The target is a peptidoglycan binding-like domain-containing protein from Pseudomonas.

Target sequence: MQQPYYTTPYLLSDALASRQGVALVVCVQKALAEREYYTGEIDGIVGQETETALFLFQMDLELNITGSINSATLEKLNIDTPEWFSQ

Starting nanobody, numbered sequentially along the chain: EVQLVESGGRLVRTGGSLRLSCAASGFTDEPNMVGWFRQAPGKEREVVAAIRLEGGSTWHADFVKGRFTISRDNAKNTVYLQMNSLKPEDTAVYYCAAIVPDEDGGFEGYWGQGTQVTVSS

Computed backbone of the complex, before any changes:
């Protein structure tokens, strides 16, 4: 049996798959890295390491723990929520 | 080697109860957080409940609030999910996961193999 790290594809929303979405994820990864939650590659892809950093950040900030980028999380990262992003 | 082993999943009737266990071994440092996740066929994985091991604070998703309770047995390095008032929509594979500090100053996640919970009408 394969090591149980998740390879379950998170289905990217169309918004996050766009050029604008990749740029947003890069900003999120940089912000998480600055706060010492993230040490992975800054690649604009929400992979397992980005999801793990989001879980822990959300727990520490007493947000809903989703492992996903949302407006409440962006606010706590001091990232302006783009108008195209509605989550 | 770090291992998480889930147990307790089985078939139960609507309204029934189950207790899932997540036994942890091989950790050099105490995990920062342990959580329960679930994934139903054709759906995305979702966080059900989490516990921060320092301080013991807990979080539960709205869809399980009042029905599921995460807890920890400090003496046994075991985290539990008590599941009451089960509904067919709770049918899923349940996973536990732990987040620990890694060697380069970040965090690493470890996942168990999952345990199947099936709730019949």
């Amino acid at each position: 049996m394969q090591q149980p790290y998740y390879t379950t594809p998170y289905l990217l929303s169309d918004a996050l798959a766009s050029r604008q979405g990749v740029a947003l994820v890069v900003c999120v990864q940089k912000a998480l890295a600055e706060r010492e939650y993230y040490t992975g590659e800054i690649d604009g892809i929400v992979g397992q390491e980005t999801e793990t950093a989001l879980f822990l950040f959300q727990m520490d900030l007493e947000l809903n723990i989703t492992g996903s980028i949302n407006s409440a999380t962006l606010e706590k990262l001091n990232i302006d929520t783009p108008e195209w992003f509605s989550q | 080697e770090v291992q998480l082993v889930e147990s307790g999943g089985r078939l139960v009737r609507t309204g029934g109860s189950l207790r899932l266990s997540c036994a942890a071994s091989g950790f050099t440092d105490e995990p920062n957080m342990v959580g329960w996740f679930r994934q139903a066929p054709g759906k995305e994985r979702e966080v059900v409940a989490a516990i921060r091991l320092e301080g013991g604070s807990t979080w539960h998703a709205d869809f399980v609030k009042g029905r599921f309770t995460i807890s920890r047995d400090n003496a046994k390095n075991t985290v539990y999910l008590q599941m009451n008032s089960l509904k067919p929509e709770d049918t899923a594979v349940y996973y536990c996961a732990a987040i620990v500090p890694d060697e380069d100053g970040g965090f690493e996640g470890y996942w168990g193999q999952g345990t199947q919970v099936t709730v019949s009408s």

Every structure and outcome here comes from computation, with no affinity measured.

The first trial makes p.Asp29Phe in the binder's CDR1, where the aspartate has no lasting contact with the target. Is the predicted effect on affinity positive, negative, or null? Null. Phenylalanine finds no partner either, probably because it lies too far away. Binder Asp104 loses its packing against target Thr39 at no evident cost, and the starting design remains the current lead.

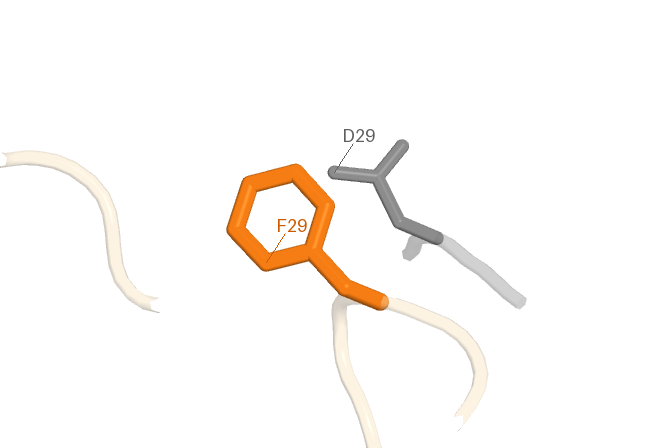
The p.Asp29Phe site has no target residue near enough to draw; close-ups show old side chains gray, new ones orange and target residues blue. Here and below, any dashes link polar atoms that lie close in one sampled model; the description keeps to bonds found in a majority of the models.

In CDR3, p.Gly105Leu and p.Gly106Arg replace two glycines that graze target Thr39, the first also brushing target Glu36. What is the computed verdict on the pair? Detrimental. The variant cannot be placed reliably on the target. The loop may need glycine's small size or flexibility, though neither substitution can be blamed alone.

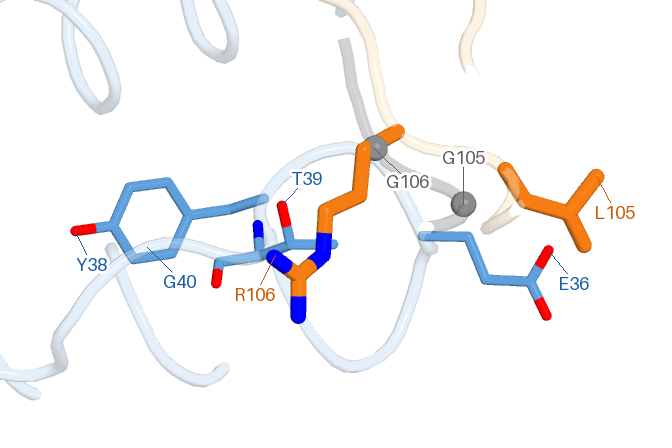
The variant with p.Gly105Leu and p.Gly106Arg is overlaid on the earlier pose, beside target Glu36, Tyr38, Thr39 and Gly40.

Binder Trp59 rests against target Asn64 and Ile65, and binder Phe107 against target Tyr37 and Leu56. Is predicted binding better after p.Trp59Lys with p.Phe107Met, or not? It is worse, and no dependable pose emerges. Removing two aromatic rings plausibly strips away nonpolar packing, but their separate shares are unknown.

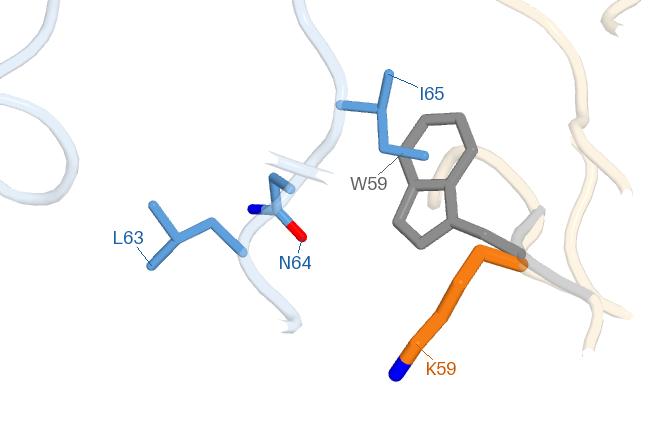
Here p.Trp59Lys is laid onto the earlier pose, with target Leu63, Asn64 and Ile65.

On its own, p.Phe107Asp replaces that CDR3 ring lying against target Tyr37 and Leu56. Does it cost us anything in modelled binding? Yes, binding weakens. The new contacts are uncertain, but a carboxylate would probably pay a penalty for shedding water beside leucine.

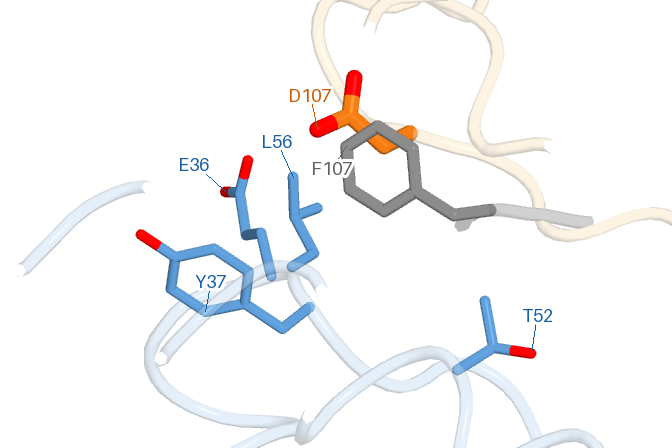
The p.Phe107Asp site is shown with target Glu36, Tyr37, Thr52 and Leu56.

In CDR2, p.Leu53Ile alters a residue with no consistent target contact. Is the expected effect on affinity positive, negative, or null? Positive, and the current lead now carries Ile53. Isoleucine also stays clear of the target, while binder Asp104 loosens from target Thr39. These contacts do not explain the gain.

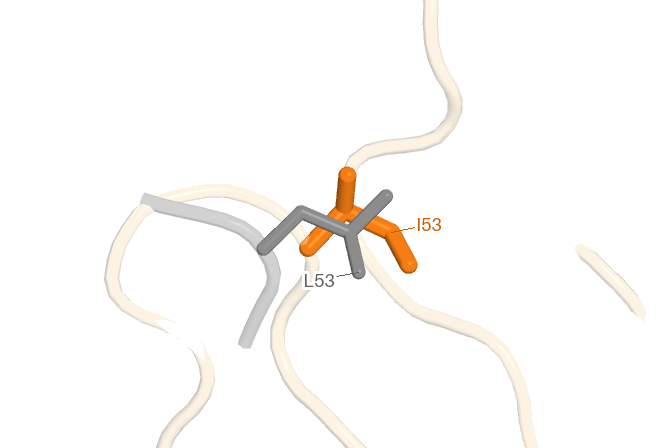
Around p.Leu53Ile, no target residue is close enough to appear.

Binder Asp104 now only skims target Thr39. What verdict does the prediction give p.Asp104Gln? Neutral, so aspartate stays. The longer, uncharged glutamine does settle against that threonine, a reminder that an added contact need not improve a design.

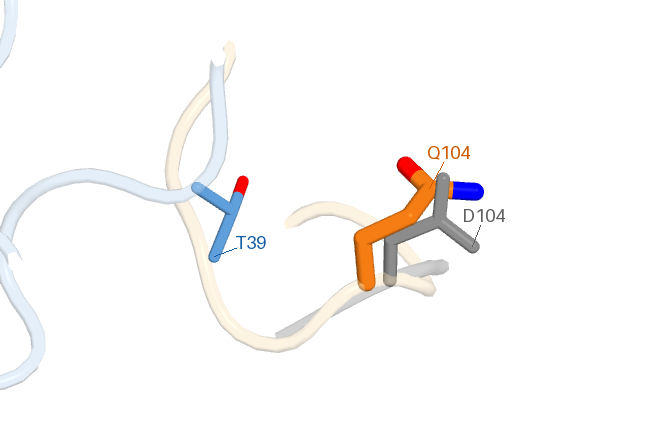
The substitution p.Asp104Gln appears beside target Thr39.

Further along CDR3, p.Gly109Met puts a side chain where glycine makes glancing contact with target Gln48 and Thr52. Is computed binding better afterward, or not? Much better, and Met109 joins the current lead. It lies against Phe55 on a target helix, where its flexible, nonpolar chain likely covers aromatic surface that glycine cannot reach.

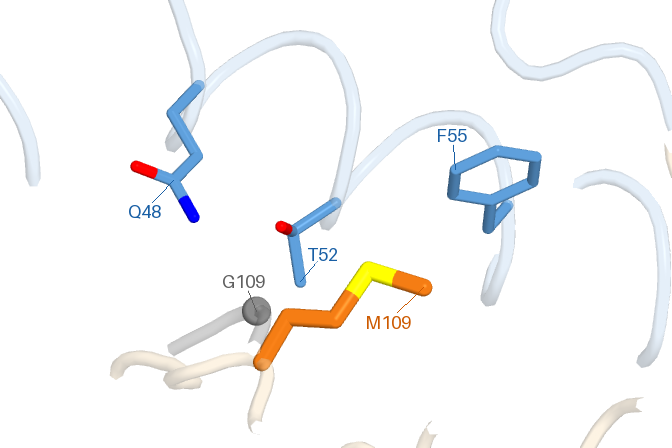
Target Gln48, Thr52 and Phe55 are drawn around p.Gly109Met.

Binder Ser57, in CDR2, lightly brushes target Met59. Does p.Ser57Thr cost any predicted binding? No, binding holds, and the current lead is unchanged. Threonine makes no persistent target contact, suggesting that its extra methyl group has little to work with here.

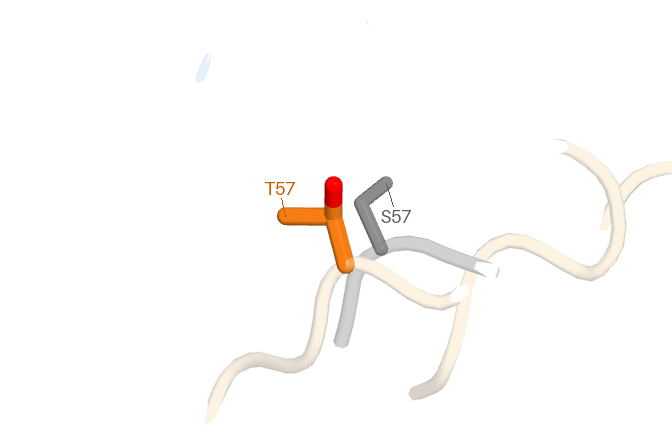
The view of p.Ser57Thr has no target residue within drawing range.

With p.Met109Tyr, an aromatic ring replaces the binder methionine resting on target Phe55. Is the modelled effect on affinity positive, negative, or null? Strongly negative. No trustworthy pose is found. Tyrosine's rigid, hydroxyl-bearing ring may not fit a space into which methionine can bend.

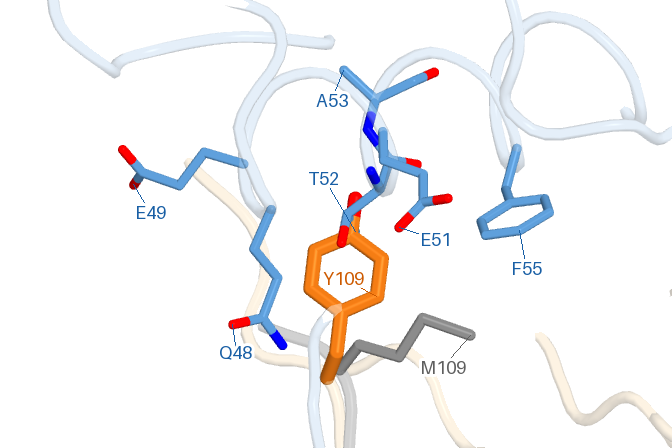
Overlaid on the earlier pose, p.Met109Tyr is shown with target residues including Gln48, Glu51, Thr52 and Phe55.

Binder Arg52, in CDR2, lies along target Met59 and forms a salt bridge with target Asp60. The predicted verdict on p.Arg52Trp? Highly detrimental, with the binder's placement left uncertain. Tryptophan cannot supply the positive charge, so losing the salt bridge is a likely cause, though the ring's bulk may also matter.

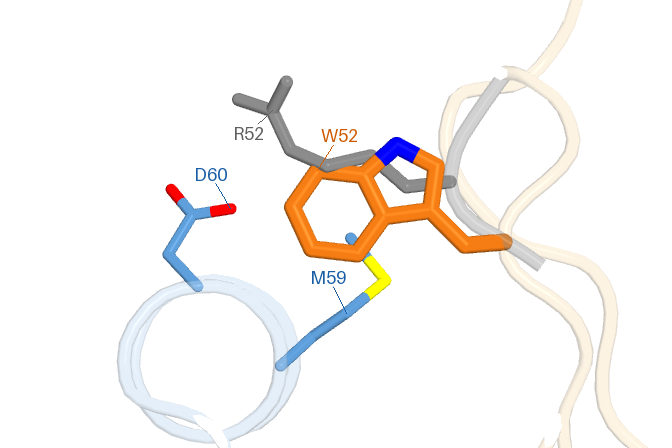
Target Met59 and Asp60 accompany p.Arg52Trp.

Nearby, p.Ala50Met lengthens a binder side chain that just reaches target Met59 and Ile65. Is binding expected to be better, or not? No better; it is about the same, and alanine stays. Methionine contacts target Phe55 and Ile65, but binder Met33 loses its hold on that isoleucine, so the changes may cancel.

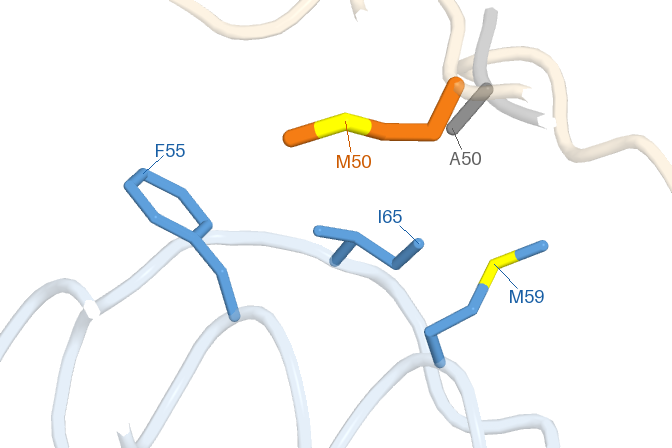
The p.Ala50Met site is pictured with target Phe55, Met59 and Ile65.

Back in CDR3, p.Asp104Ser removes the charge from a residue that skims target Thr39. Does it cost us any computed affinity? No appreciable cost, but no gain to carry forward. Serine touches the threonine just as faintly, suggesting that the charge contributes little.

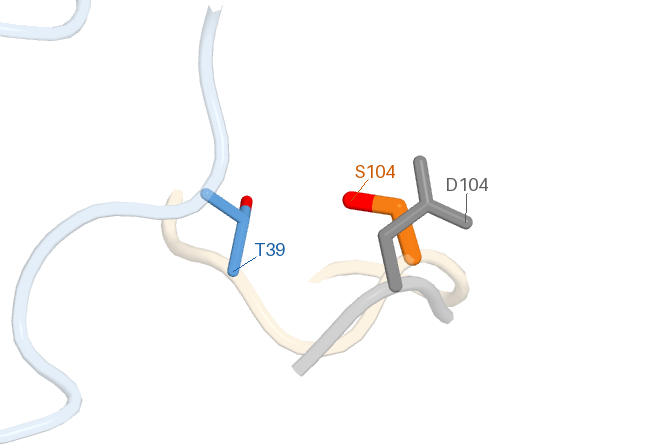
Target Thr39 is drawn next to p.Asp104Ser.

Binder Glu103 has no stable target contact, whereas binder Phe107 leans on target Tyr37 and Leu56. Is the predicted effect of p.Glu103Ser with p.Phe107Leu positive, negative, or null? Positive, and both enter the current lead. Ser103 remains unengaged, and Leu107 keeps the contact with target Leu56 but not Tyr37. The binder shifts: its Arg52 gains target Leu56, its Trp59 gains target Met59, and its Ile99 loses target Leu56. The smaller leucine may let it sit more snugly on the helix, but removing the glutamate could also help, so the credit belongs to the pair.

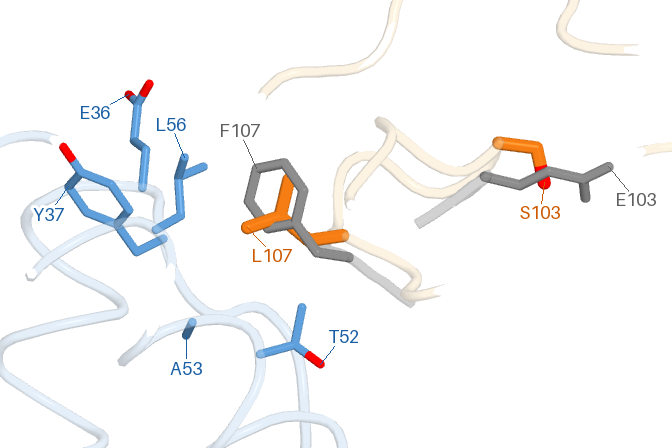
Both p.Glu103Ser and p.Phe107Leu are shown, with target Glu36, Tyr37, Thr52, Ala53 and Leu56.

The substitution p.Leu107His replaces the binder leucine now resting on target Leu56. What is the modelled verdict? Severely detrimental. Histidine still meets target Leu56, and binder Ile99 regains it, but the contacts just acquired by binder Arg52 and Trp59 disappear. Since phenylalanine is tolerated here and aspartate fares poorly, polarity seems a likelier problem than the ring itself.

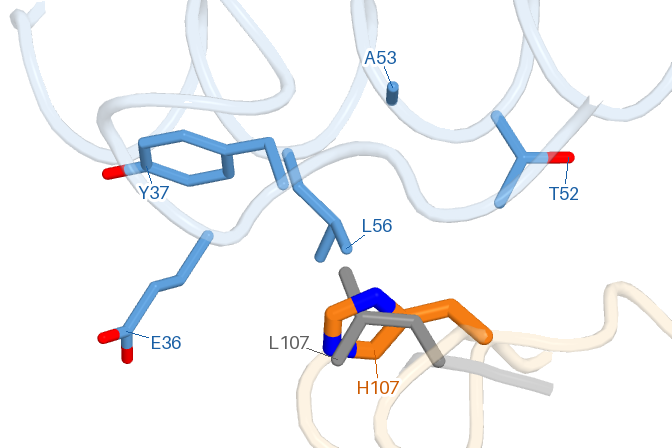
Target Glu36, Tyr37, Thr52, Ala53 and Leu56 appear around p.Leu107His.

Binder Met33, in CDR1, nestles among target Phe55, Leu56, Met59 and Ile65. Is predicted binding better after p.Met33Arg, or not? It is far worse, and the complex has no convincing arrangement. Arginine would probably force a charge into the middle of a nonpolar patch.

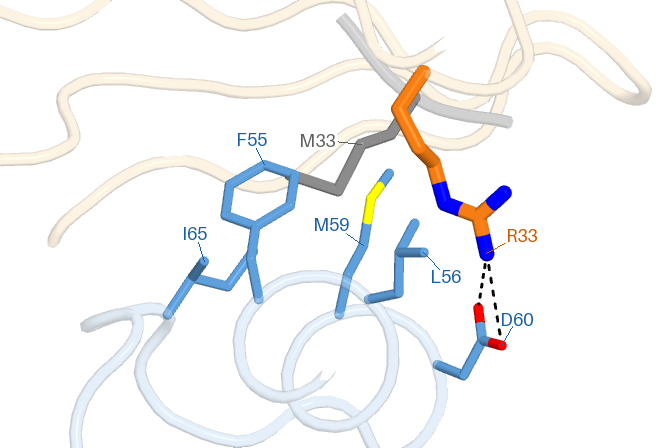
The p.Met33Arg site is shown with target Phe55, Leu56, Met59, Asp60 and Ile65.

With p.Asp104Gly, the binder side chain that skims target Thr39 is removed altogether. Does that cost anything in expected binding? No, binding holds, and the current lead stands. Glycine retains the faint contact. With glutamine and serine also neutral, this position appears peripheral.

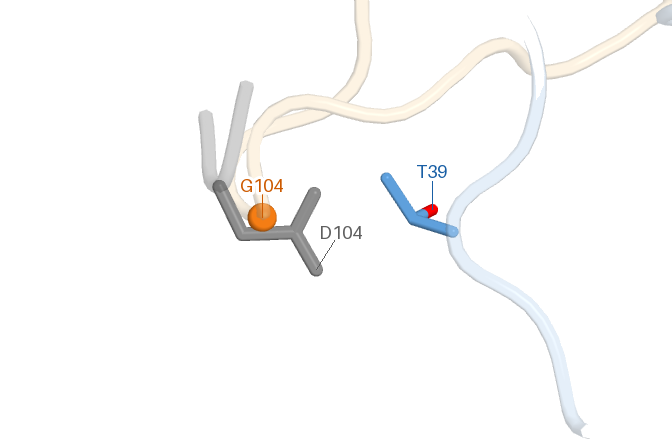
The substitution p.Asp104Gly is pictured with target Thr39.

The best design overall carries p.Leu53Ile, p.Glu103Ser, p.Phe107Leu and p.Gly109Met. It is predicted to bind far better than the starting nanobody, with moderate confidence in the modelled interface.

Final sequence: EVQLVESGGRLVRTGGSLRLSCAASGFTDEPNMVGWFRQAPGKEREVVAAIRIEGGSTWHADFVKGRFTISRDNAKNTVYLQMNSLKPEDTAVYYCAAIVPDSDGGLEMYWGQGTQVTVSS

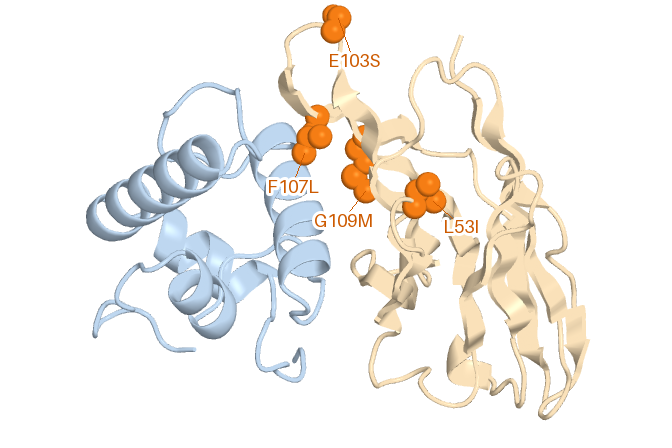
The whole final complex shows the target in pale blue and the binder in pale orange, with side chains that differ from the start as orange spheres.

The predictions favor a binder that covers the target's nonpolar patch, formed by helical Phe55, Leu56 and Met59 together with Ile65 in a loop. Binder Met33 spans that patch, while a flexible, nonpolar methionine at binder position 109 adds packing on target Phe55 and gives the largest gain. Binder position 107 suits a hydrophobic side chain against target Leu56, with leucine favored when paired with Ser103. Binder position 52 suits arginine, which offers both packing and a charge partner for target Asp60. The binder's Asn32, Phe37, Val47, Trp59 and Ile99 complete the interface, though none is tested alone, and its Ile53 helps for reasons the contacts do not reveal.

Within the binder, the substitutions tried at 29, 50, 57 and 104 make little difference. The predictions argue against arginine at 33, charged or polar side chains at 107, and bulky aromatic rings at 52 or 109. On the weaker evidence of paired substitutions, they also favor leaving Trp59, Gly105 and Gly106 in place.